Side-chain substitutions in an antibody Fv directed at a Corynebacterium SMI1-KNR4 protein

The surface covered by the antibody consisted of short strands and glycine-containing loops, bordered by helices. It belonged to the SMI1-KNR4 cell-wall protein of Corynebacterium, and the sequence used may represent one domain of that protein. Every structure and binding outcome described here came from computational prediction rather than measurement.

Target sequence: MINYEDFVGFDGSDFELGGLSPELLAEGFAFAPDWLPQDFKDFFLDYYSWTVNGTEILPPAPAVVWDNAQMHLFDNFREWYPDREDFYPIAKLNGASYLVFHRKSDGQVECGYYDFTDEAWYGGGPYESFEKWAYALLENKRD

Starting Fv, heavy and light variable domains: VH: EVQLQESGAELMKPGASVKISCKATGYTFTKYYMEWIKQRPGHSLEWIGEIDAGKGYAYYNEKVKGKVTFTADASSNTAYMQLSSLTSEDSAVYYCARKYGALDYWGQGTTLTVSS VL: DIELTQSPATLSVTPGDSVSLSCRASQSVVDSLHWYQQKSHESPRLLIKYASSSASGIPSRFSGSGSGTDFTLSINSVETEDFGVYFCQQSLGSTVTFGGGTKLDIK

Here is the predicted structure of the unmutated complex.
């Protein structure tokens, strides 16, 4: 339940209002792990994308829908980290750093910034959901 | 010990292209990103971008798209940065640096001078 | 892009003084803030990573603190070898940015 109006005045945030049809969303997510959280899938019913802190959060849409960087990111991530199927890269930051979902052994899914060279969370995470991560950006802002 | 050795200083004319090299020793080159940093005289450091030294995938600062091309040669442990269509604004020292969270090792810098 | 503002631009000190250098981010970088020293005619050297963790081989007189938007590099009892320019750098965003630098002069 991320509301773009809560992020008005956050300079690093730009929502693209609108959304995918349920059919296109299902088509795109068929290429992604089936364990991705429902709140993340539902986000793209209301928003085509979200650019935040210089990173673009996109659905795993197939190329036939539009040409977007998420498909290239996911393919590169799978090539670079083939044994890390417990992770999904939401967006690439820099170096080996990504915004990710991580499925824990108990099946719970956490979200946050992760560096694959350090093998560590940073940026205040992990958070228990995509929504919790998003609103943590507002809580960590100073001024 | 980790060492990054850059190619020597370059004096170039406007409109030309130049290729700067960064040879890595003392660590597994293909396991780390190589970062490229620009510093004009009397200015701060500017991040140009990075390359995955193992797979060769490059990521660029939006401000330098179309100006810069990164490559890497795993057989020689060498990363390259090519600058095209040189202008006086490209005159700077260019550093390569290894990314391990932060930028923990830096090359000695390559001075590029572009003059007409 | 996340802007980093360093202050003061120049700081003149006597060896033995303790100093603090400020870095302020235009938006929260949480703990993804690093500090570098650049001496005249040299490459930058990593001092502090993730706001407060010393890099390998860095003298204990260097320490970092802060989180979010306000960060401090502290030098306890400045030595003559410490003069140079100090840069902060953030790595939270997809575009890496550096501060403008603080020049530490020994006087």
């Amino acid at each position: 339940m991320i509301n773009y109006e809560d992020f008005v005045g956050f300079d690093g945030s730009d929502f693209e209002l609108g959304g995918l049809s349920p059919e296109l969303l299902a088509e795109g997510f068929a290429f992604a792990p089936d364990w991705l959280p429902q709140d993340f899938k539902d986000f793209f019913l209301d928003y085509y994308s979200w650019t935040v802190n210089g990173t673009e959060i996109l659905p795993p849409a197939p190329a036939v829908v539009w040409d977007n960087a998420q498909m290239h990111l996911f393919d590169n991530f799978r090539e670079w980290y083939p044994d890390r199927e417990d992770f999904y890269p939401i967006a690439k930051l820099n170096g080996a750093s990504y915004l990710v979902f991580h499925r824990k052994s108990d099946g719970q899914v956490e979200c946050g910034y992760y560096d694959f060279t350090d093998e560590a969370w940073y940026g205040g995470g992990p958070y228990e959901s995509f929504e919790k991560w998003a609103y943590a950006l507002l809580e960590n802002k100073r001024d | 010990e980790v060492q990054l050795q850059e190619s020597g200083a370059e004096l170039m004319k406007p409109g030309a292209s130049v290729k700067i090299s960064c040879k890595a020793t003392g660590y597994t080159f293909t396991k780390y990103y190589m970062e490229w940093i620009k510093q004009r005289p009397g200015h701060s450091l500017e991040w140009i971008g990075e390359i995955d030294a193992g797979k060769g995938y490059a990521y660029y600062n939006e401000k330098v798209k179309g100006k810069v091309t990164f490559t890497a040669d795993a057989s020689s442990n060498t990363a390259y940065m090519q600058l095209s269509s040189l202008t006086s604004e490209d005159s700077a020292v260019y550093y390569c640096a290894r990314k391990y969270g932060a930028l923990d090792y830096w090359g000695q810098g390559t001075t590029l001078t572009v003059s007409s | 892009d996340i802007e980093l503002t360093q202050s003061p631009a120049t700081l003149s000190v006597t060896p033995g003084d303790s100093v603090s250098l400020s870095c302020r981010a235009s938006q929260s970088v949480v703990d993804s803030l690093h500090w570098y020293q650049q001496k005249s005619h040299e490459s930058p050297r990593l001092l502090i990573k993730y706001a407060s963790s010393s890099a390998s081989g860095i003298p204990s007189r260097f320490s970092g603190s802060g989180s979010g938007t306000d960060f401090t590099l502290s030098i306890n009892s400045v030595e003559t070898e410490d003069f140079g320019v100090y840069f902060c750098q953030q790595s939270l965003g997809s575009t890496v940015t550096f501060g403008g630098g603080t020049k530490l002069d020994i006087k």

Residues were numbered sequentially along each chain, not by an antibody numbering scheme. In the starting model, the heavy chain covered target Trp80, Lys92 and Thr117, the light chain covered target Tyr113, Tyr122 and Gly123, and the chains met at target Asn94. Each mutant was made from, and compared with, the best design so far, called the parent.

With the starting Fv as the baseline, light Q27D raised predicted affinity. Gln27, in light CDR1, had only grazed target Phe10 and Asn53. The aspartate lay against target Phe10 and Asp11, hydrogen-bonded to the backbone of Gly12 and formed a salt bridge with Lys141. A shorter polar side chain apparently fitted this edge of the site well. The mutant became the parent.

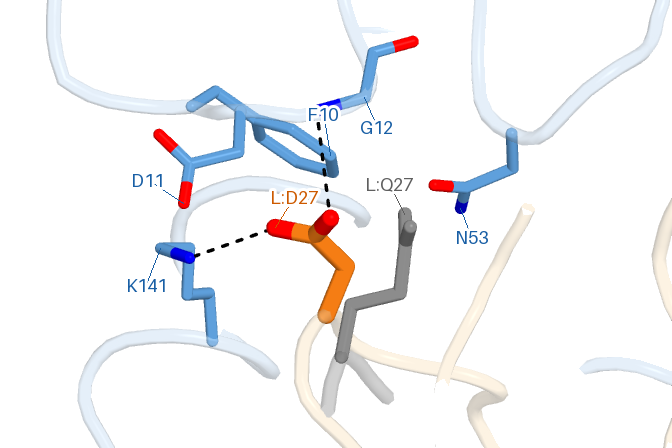
Light Q27D beside target Phe10, Asp11, Gly12 and Lys141, with the old side chain in gray, the new one in orange and target residues in blue. The close-ups each come from a single predicted structure, whose polar contacts are dashed; the discussion ignores those that don't recur across predictions.

The heavy G101E/light Y50E mutant was predicted to be a far weaker binder than the parent. Gly101, in heavy CDR3, had lain at the fringe of target Asp115 and Asp118, while Tyr50, in light CDR2, had rested on target Tyr122. The mutant could not be placed reliably on the target. Adding acids near an acidic patch and removing an aromatic contact were both plausible causes, and both substitutions were discarded.

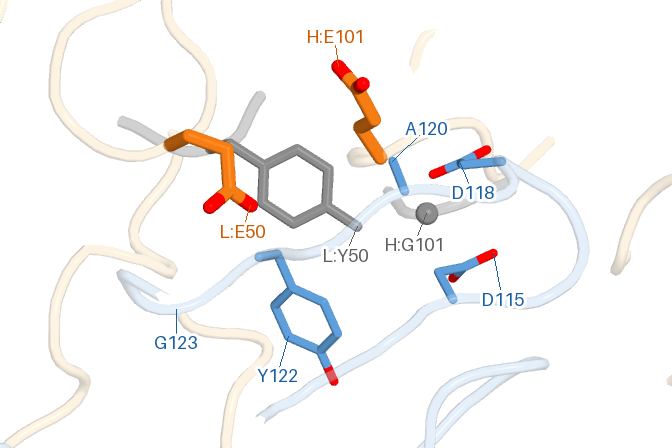
Heavy G101E/light Y50E near target Asp115, Asp118 and Tyr122.

The modelled complex of light D31L/V96T bound much less tightly than that of the parent. Asp31, in light CDR1, had hydrogen-bonded to the backbone of target Gly123, which a leucine side chain cannot do. Val96, in light CDR3, had touched target Asn94, and threonine made that position more polar. No dependable binding mode emerged, and this mutant alone could not apportion the loss. The parent was retained.

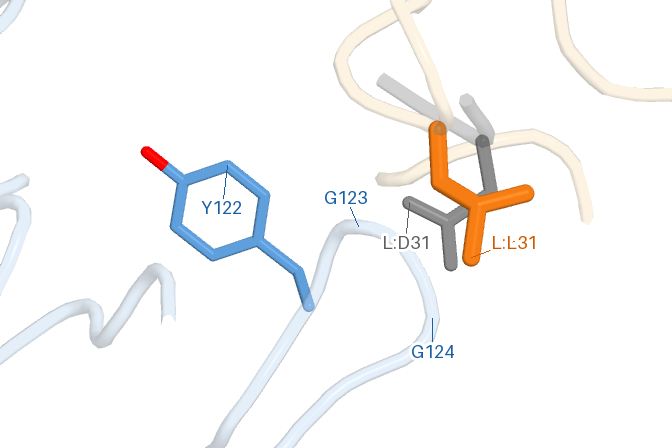
Light D31L beside target Tyr122, Gly123 and Gly124.

For light D27N, the interface was predicted to bind about as well as before. The amide kept the contact with target Phe10 and hydrogen-bonded to the backbone of Asp11 instead of Gly12, but the salt bridge with Lys141 was gone. This suggested that the earlier gain had owed little to charge, and more to a short side chain able to bond with the loop backbone. Asp27 stayed in the parent.

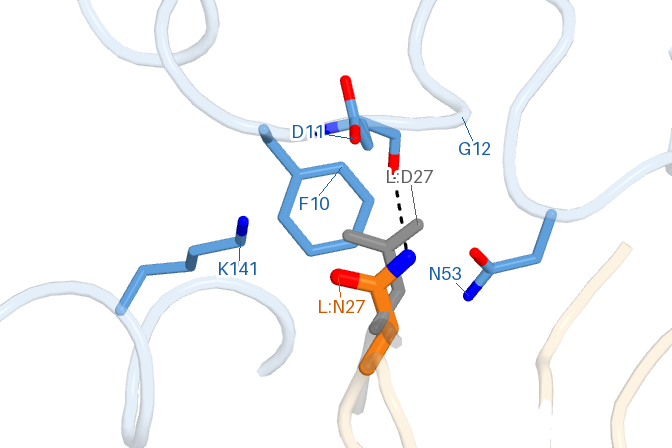
Light D27N near target Phe10, Asp11, Gly12 and Lys141.

Light D31S sharply lowered predicted affinity relative to the parent. No convincing complex was obtained, and here a single substitution was responsible. Serine is polar, but it is shorter than aspartate and uncharged, so it probably could not reproduce the hydrogen bond to the backbone of target Gly123. Aspartate was kept.

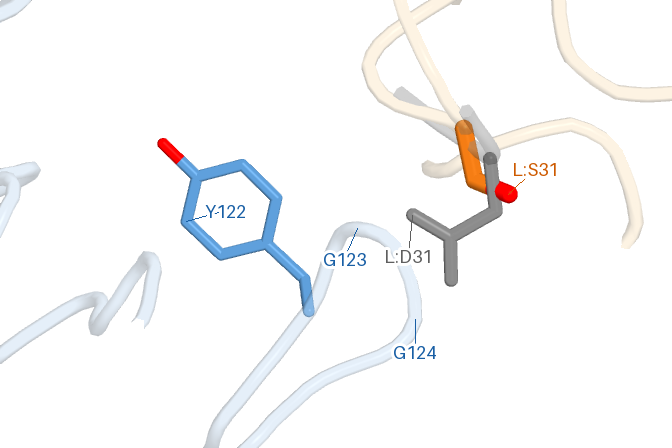
Light D31S beside target Tyr122, Gly123 and Gly124.

As a variant of the parent, heavy Y59N/light D31F/V96I was a far weaker binder in the prediction. It removed the ring of Tyr59, in heavy CDR2, from target Lys92, replaced the light Asp31 carboxylate with a phenyl ring, and enlarged light Val96 next to target Asn94. Its placement on the target was again uncertain. Given the serine result, losing Asp31 may have been sufficient, so little could be concluded about the other positions. None of the substitutions was kept.

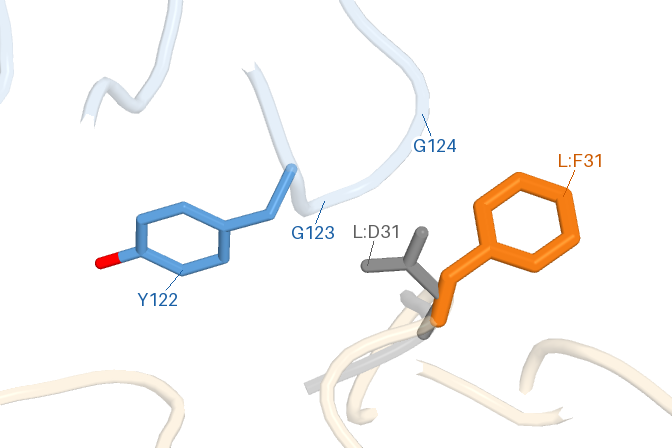
Light D31F beside target Tyr122, Gly123 and Gly124.

The heavy Y57F/Y100H/light S32F complex was computed to bind more tightly than the parent complex. In light CDR1, Ser32 had reached only target Tyr122, whereas phenylalanine also met Leu93 and Tyr113, a hydrophobic patch suited to an aromatic ring. In heavy CDR3, His100 preserved the tyrosine's contact with target Thr117 and hydrogen-bonded to Asp118. In heavy CDR2, Phe57 stayed against target Asn76 but lost the tyrosine's contact with Trp80.

Elsewhere, heavy Glu35 and Glu50 gained hydrogen bonds to target Asn94, and light Asp27 lost its salt bridge. The improvement could not be assigned to any one substitution, and all three passed into the new parent.

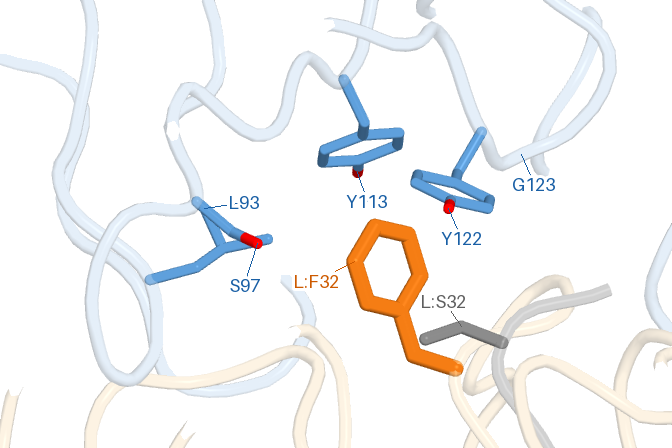
Light S32F among target Leu93, Tyr113 and Tyr122.

For heavy F57T, the predicted interface bound worse. Phenylalanine had leaned on target Asn76, in a helix, whereas threonine made no lasting contact with the target. Light Ser91 also lost touch with target Asn94. Since both tyrosine and phenylalanine had reached the helix, the small branched side chain was probably too short. Phe57 remained.

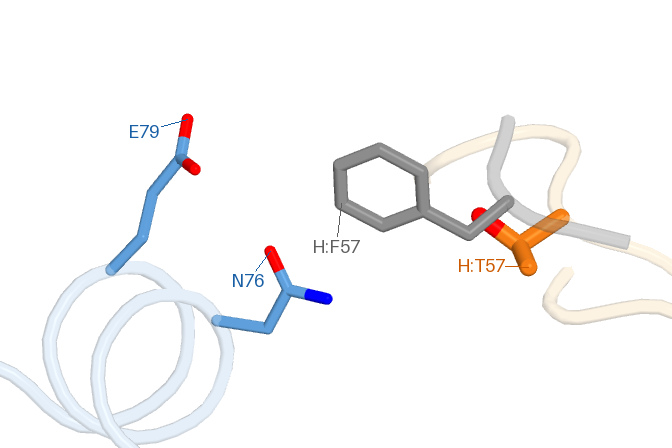
Heavy F57T near target Asn76 and Glu79.

Against the parent as the baseline, heavy D52Q increased computed affinity. Both residues, in heavy CDR2, lay against target Trp80, so the contacts did not explain the gain. A neutral amide may have been easier to bury beside the indole ring than a carboxylate. Gln52 was carried forward.

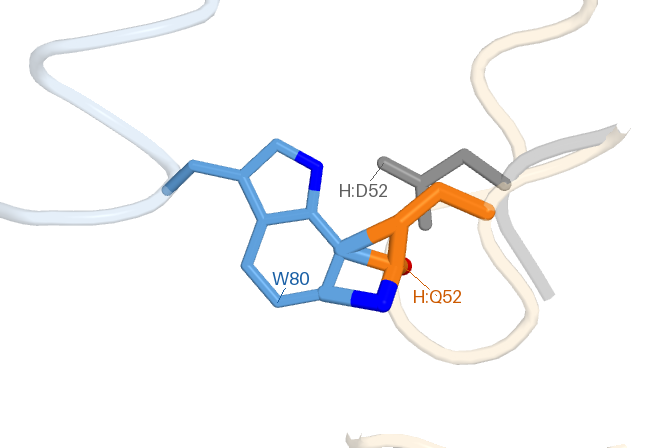
Heavy D52Q beside target Trp80.

Heavy Y33W was predicted to be about as effective a binder as its parent. Tyr33, in heavy CDR1, had covered target Lys92 and Gly95. Tryptophan kept these contacts, extended to Trp80 and Ala96, and hydrogen-bonded to the Gly95 backbone. The site evidently had room for either ring, but the wider contact brought no clear benefit, and tyrosine was retained.

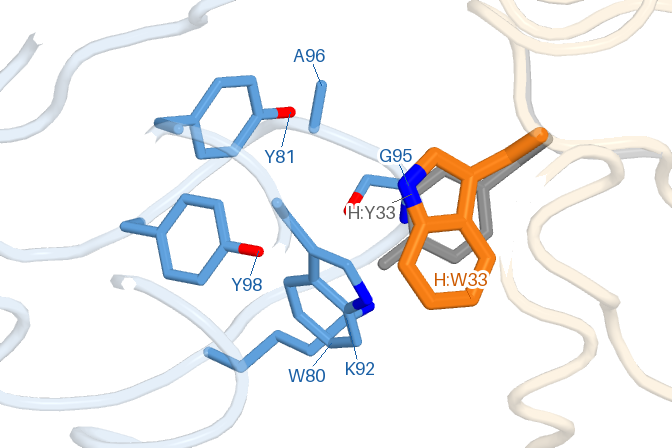
Heavy Y33W among target Trp80, Lys92, Gly95 and Ala96.

The complex formed by light D27Q/V30L was modelled as binding more tightly than that of the parent. Position 27 returned to its original glutamine, exchanging the hydrogen bond to target Gly12 for a contact with Asp11. In the same loop, Val30 had touched only target Gly123, while the longer leucine also reached Tyr113, Leu137 and Asn140. Heavy Tyr33 picked up a contact with target Ala96. Better filling of a largely nonpolar hollow was a reasonable explanation, although leucine was not tested alone. Both substitutions entered the parent.

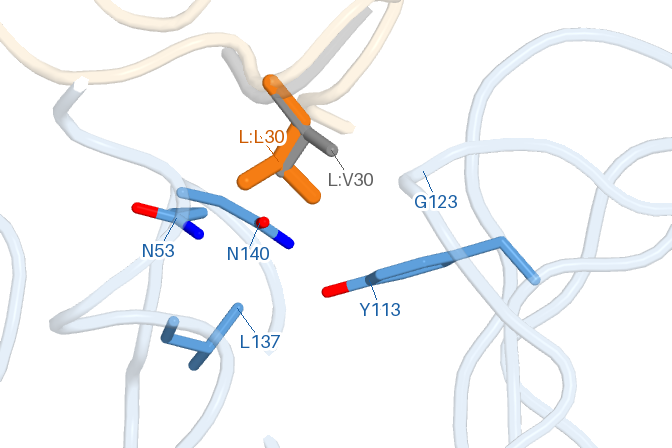
Light V30L among target Tyr113, Gly123, Leu137 and Asn140.

With light G93Q, the interface bound much as before in the prediction. Gly93, in light CDR3, had only skirted target Asn53, Gly54 and their neighbours. Glutamine settled against those two residues, but light Ser91 lost contact with target Asn94 and light Leu92 with target Leu93. The gains and losses may have cancelled, and glycine was kept.

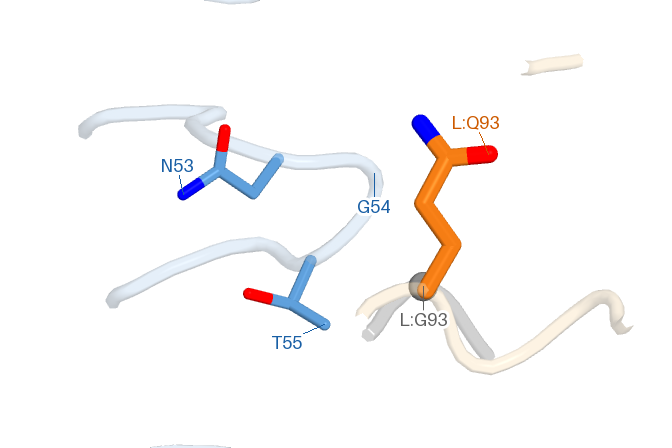
Light G93Q near target Asn53, Gly54 and Thr55.

Heavy E50K/K99R greatly reduced predicted affinity from the parent's level. Glu50, in heavy CDR2, had formed a salt bridge with target Lys92 and hydrogen bonds to Asn94 and the Gly95 backbone. Lys99, in heavy CDR3, had lain along target Asn94 and Gly95. The mutant yielded no trustworthy arrangement on the target. Reversing the charge opposite Lys92 was a likely cause, though the bulkier arginine could have contributed. The parent was unchanged.

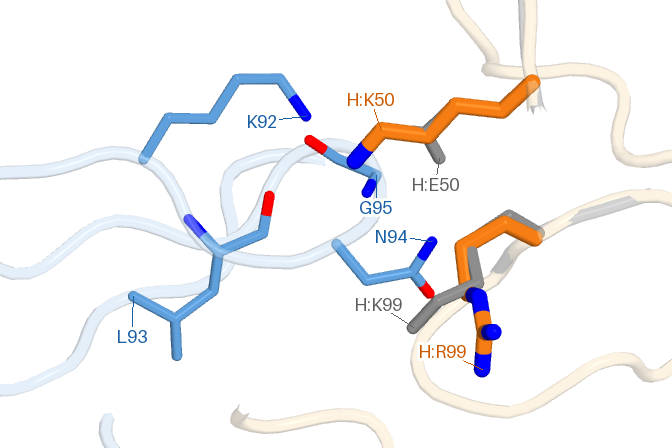
Heavy E50K/K99R laid onto the parent's pose near target Lys92, Asn94 and Gly95.

Heavy K99D was expected to be roughly as good a binder as the parent. In place of the lysine's contacts with target Asn94 and Gly95, aspartate hydrogen-bonded to the Ala96 backbone, but it also came close to the like charge of Asp115. Heavy Tyr33 gained a hydrogen bond to target Tyr98 and heavy Phe57 reached Glu79, while light Ser91 left Asn94. A positive charge at position 99 thus appeared dispensable when other contacts compensated. Lysine stayed in the parent.

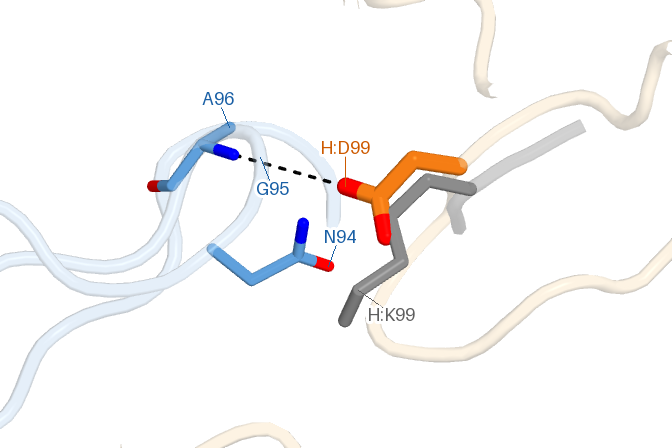
Heavy K99D near target Asn94, Gly95 and Ala96.

The predicted heavy E50N/K99N complex bound far less tightly than the parent complex. Asn50 still hydrogen-bonded to target Asn94 but lost the salt bridge with Lys92 and the bond to Gly95, and Asn99 scarcely reached the target. Heavy Tyr33 and light Ser91 also lost contacts. Because position 99 had tolerated aspartate, the loss of Glu50 was the likelier cause, although it was never replaced alone. Neither substitution was adopted.

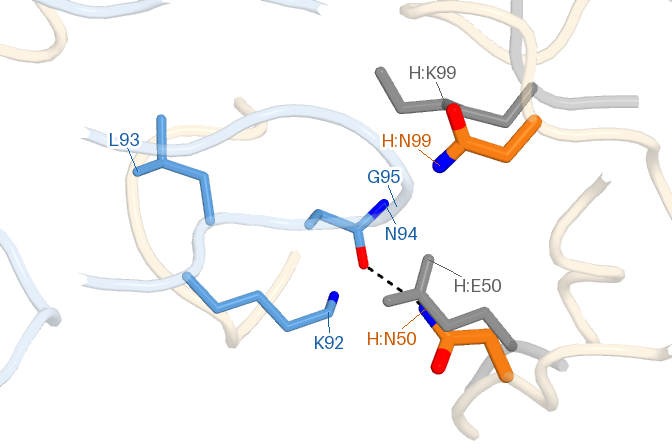
Heavy E50N/K99N near target Lys92, Asn94 and Gly95.

The best design overall was therefore the parent obtained with light D27Q/V30L. It differed from the starting Fv by heavy D52Q/Y57F/Y100H and light V30L/S32F, with light position 27 back at glutamine. It was predicted to bind far better than the start, and its interface was modelled with confidence.

Final Fv: VH: EVQLQESGAELMKPGASVKISCKATGYTFTKYYMEWIKQRPGHSLEWIGEIQAGKGFAYYNEKVKGKVTFTADASSNTAYMQLSSLTSEDSAVYYCARKHGALDYWGQGTTLTVSS VL: DIELTQSPATLSVTPGDSVSLSCRASQSVLDFLHWYQQKSHESPRLLIKYASSSASGIPSRFSGSGSGTDFTLSINSVETEDFGVYFCQQSLGSTVTFGGGTKLDIK

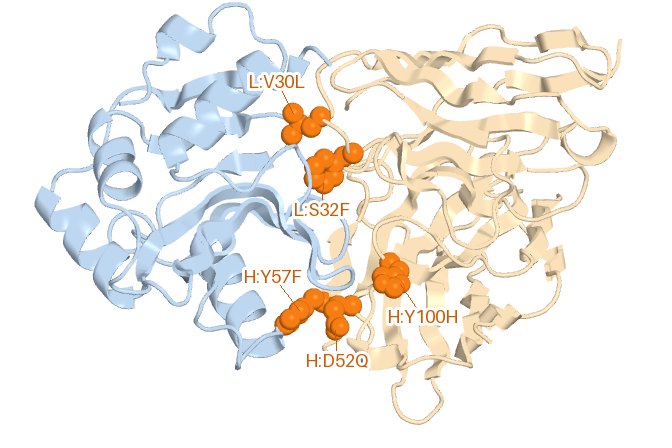
The whole final complex, with the target in pale blue, the Fv in pale orange and side chains that differ from the start as orange spheres.

Taken together, the predictions favored an interface anchored by acidic side chains: light Asp31 at the backbone of target Gly123 and, less directly demonstrated, heavy Glu50 at target Lys92, Asn94 and Gly95. Around these, they favored an aromatic ring at heavy 57 to reach target Asn76 and neutral glutamine at heavy 52 beside Trp80. Leucine at light 30 and phenylalanine at light 32, covering the hydrophobic surface around target Tyr113, and histidine at heavy 100, beside Thr117, were favored as parts of combinations. Light 27 and 93 and heavy 33 and 99 tolerated some variation, and additional contacts there did not guarantee a gain. The changes to avoid, by these predictions, were replacing either acidic anchor, shortening heavy 57, and introducing glutamates together at heavy 101 and light 50, near target Asp115, Asp118 and Tyr122.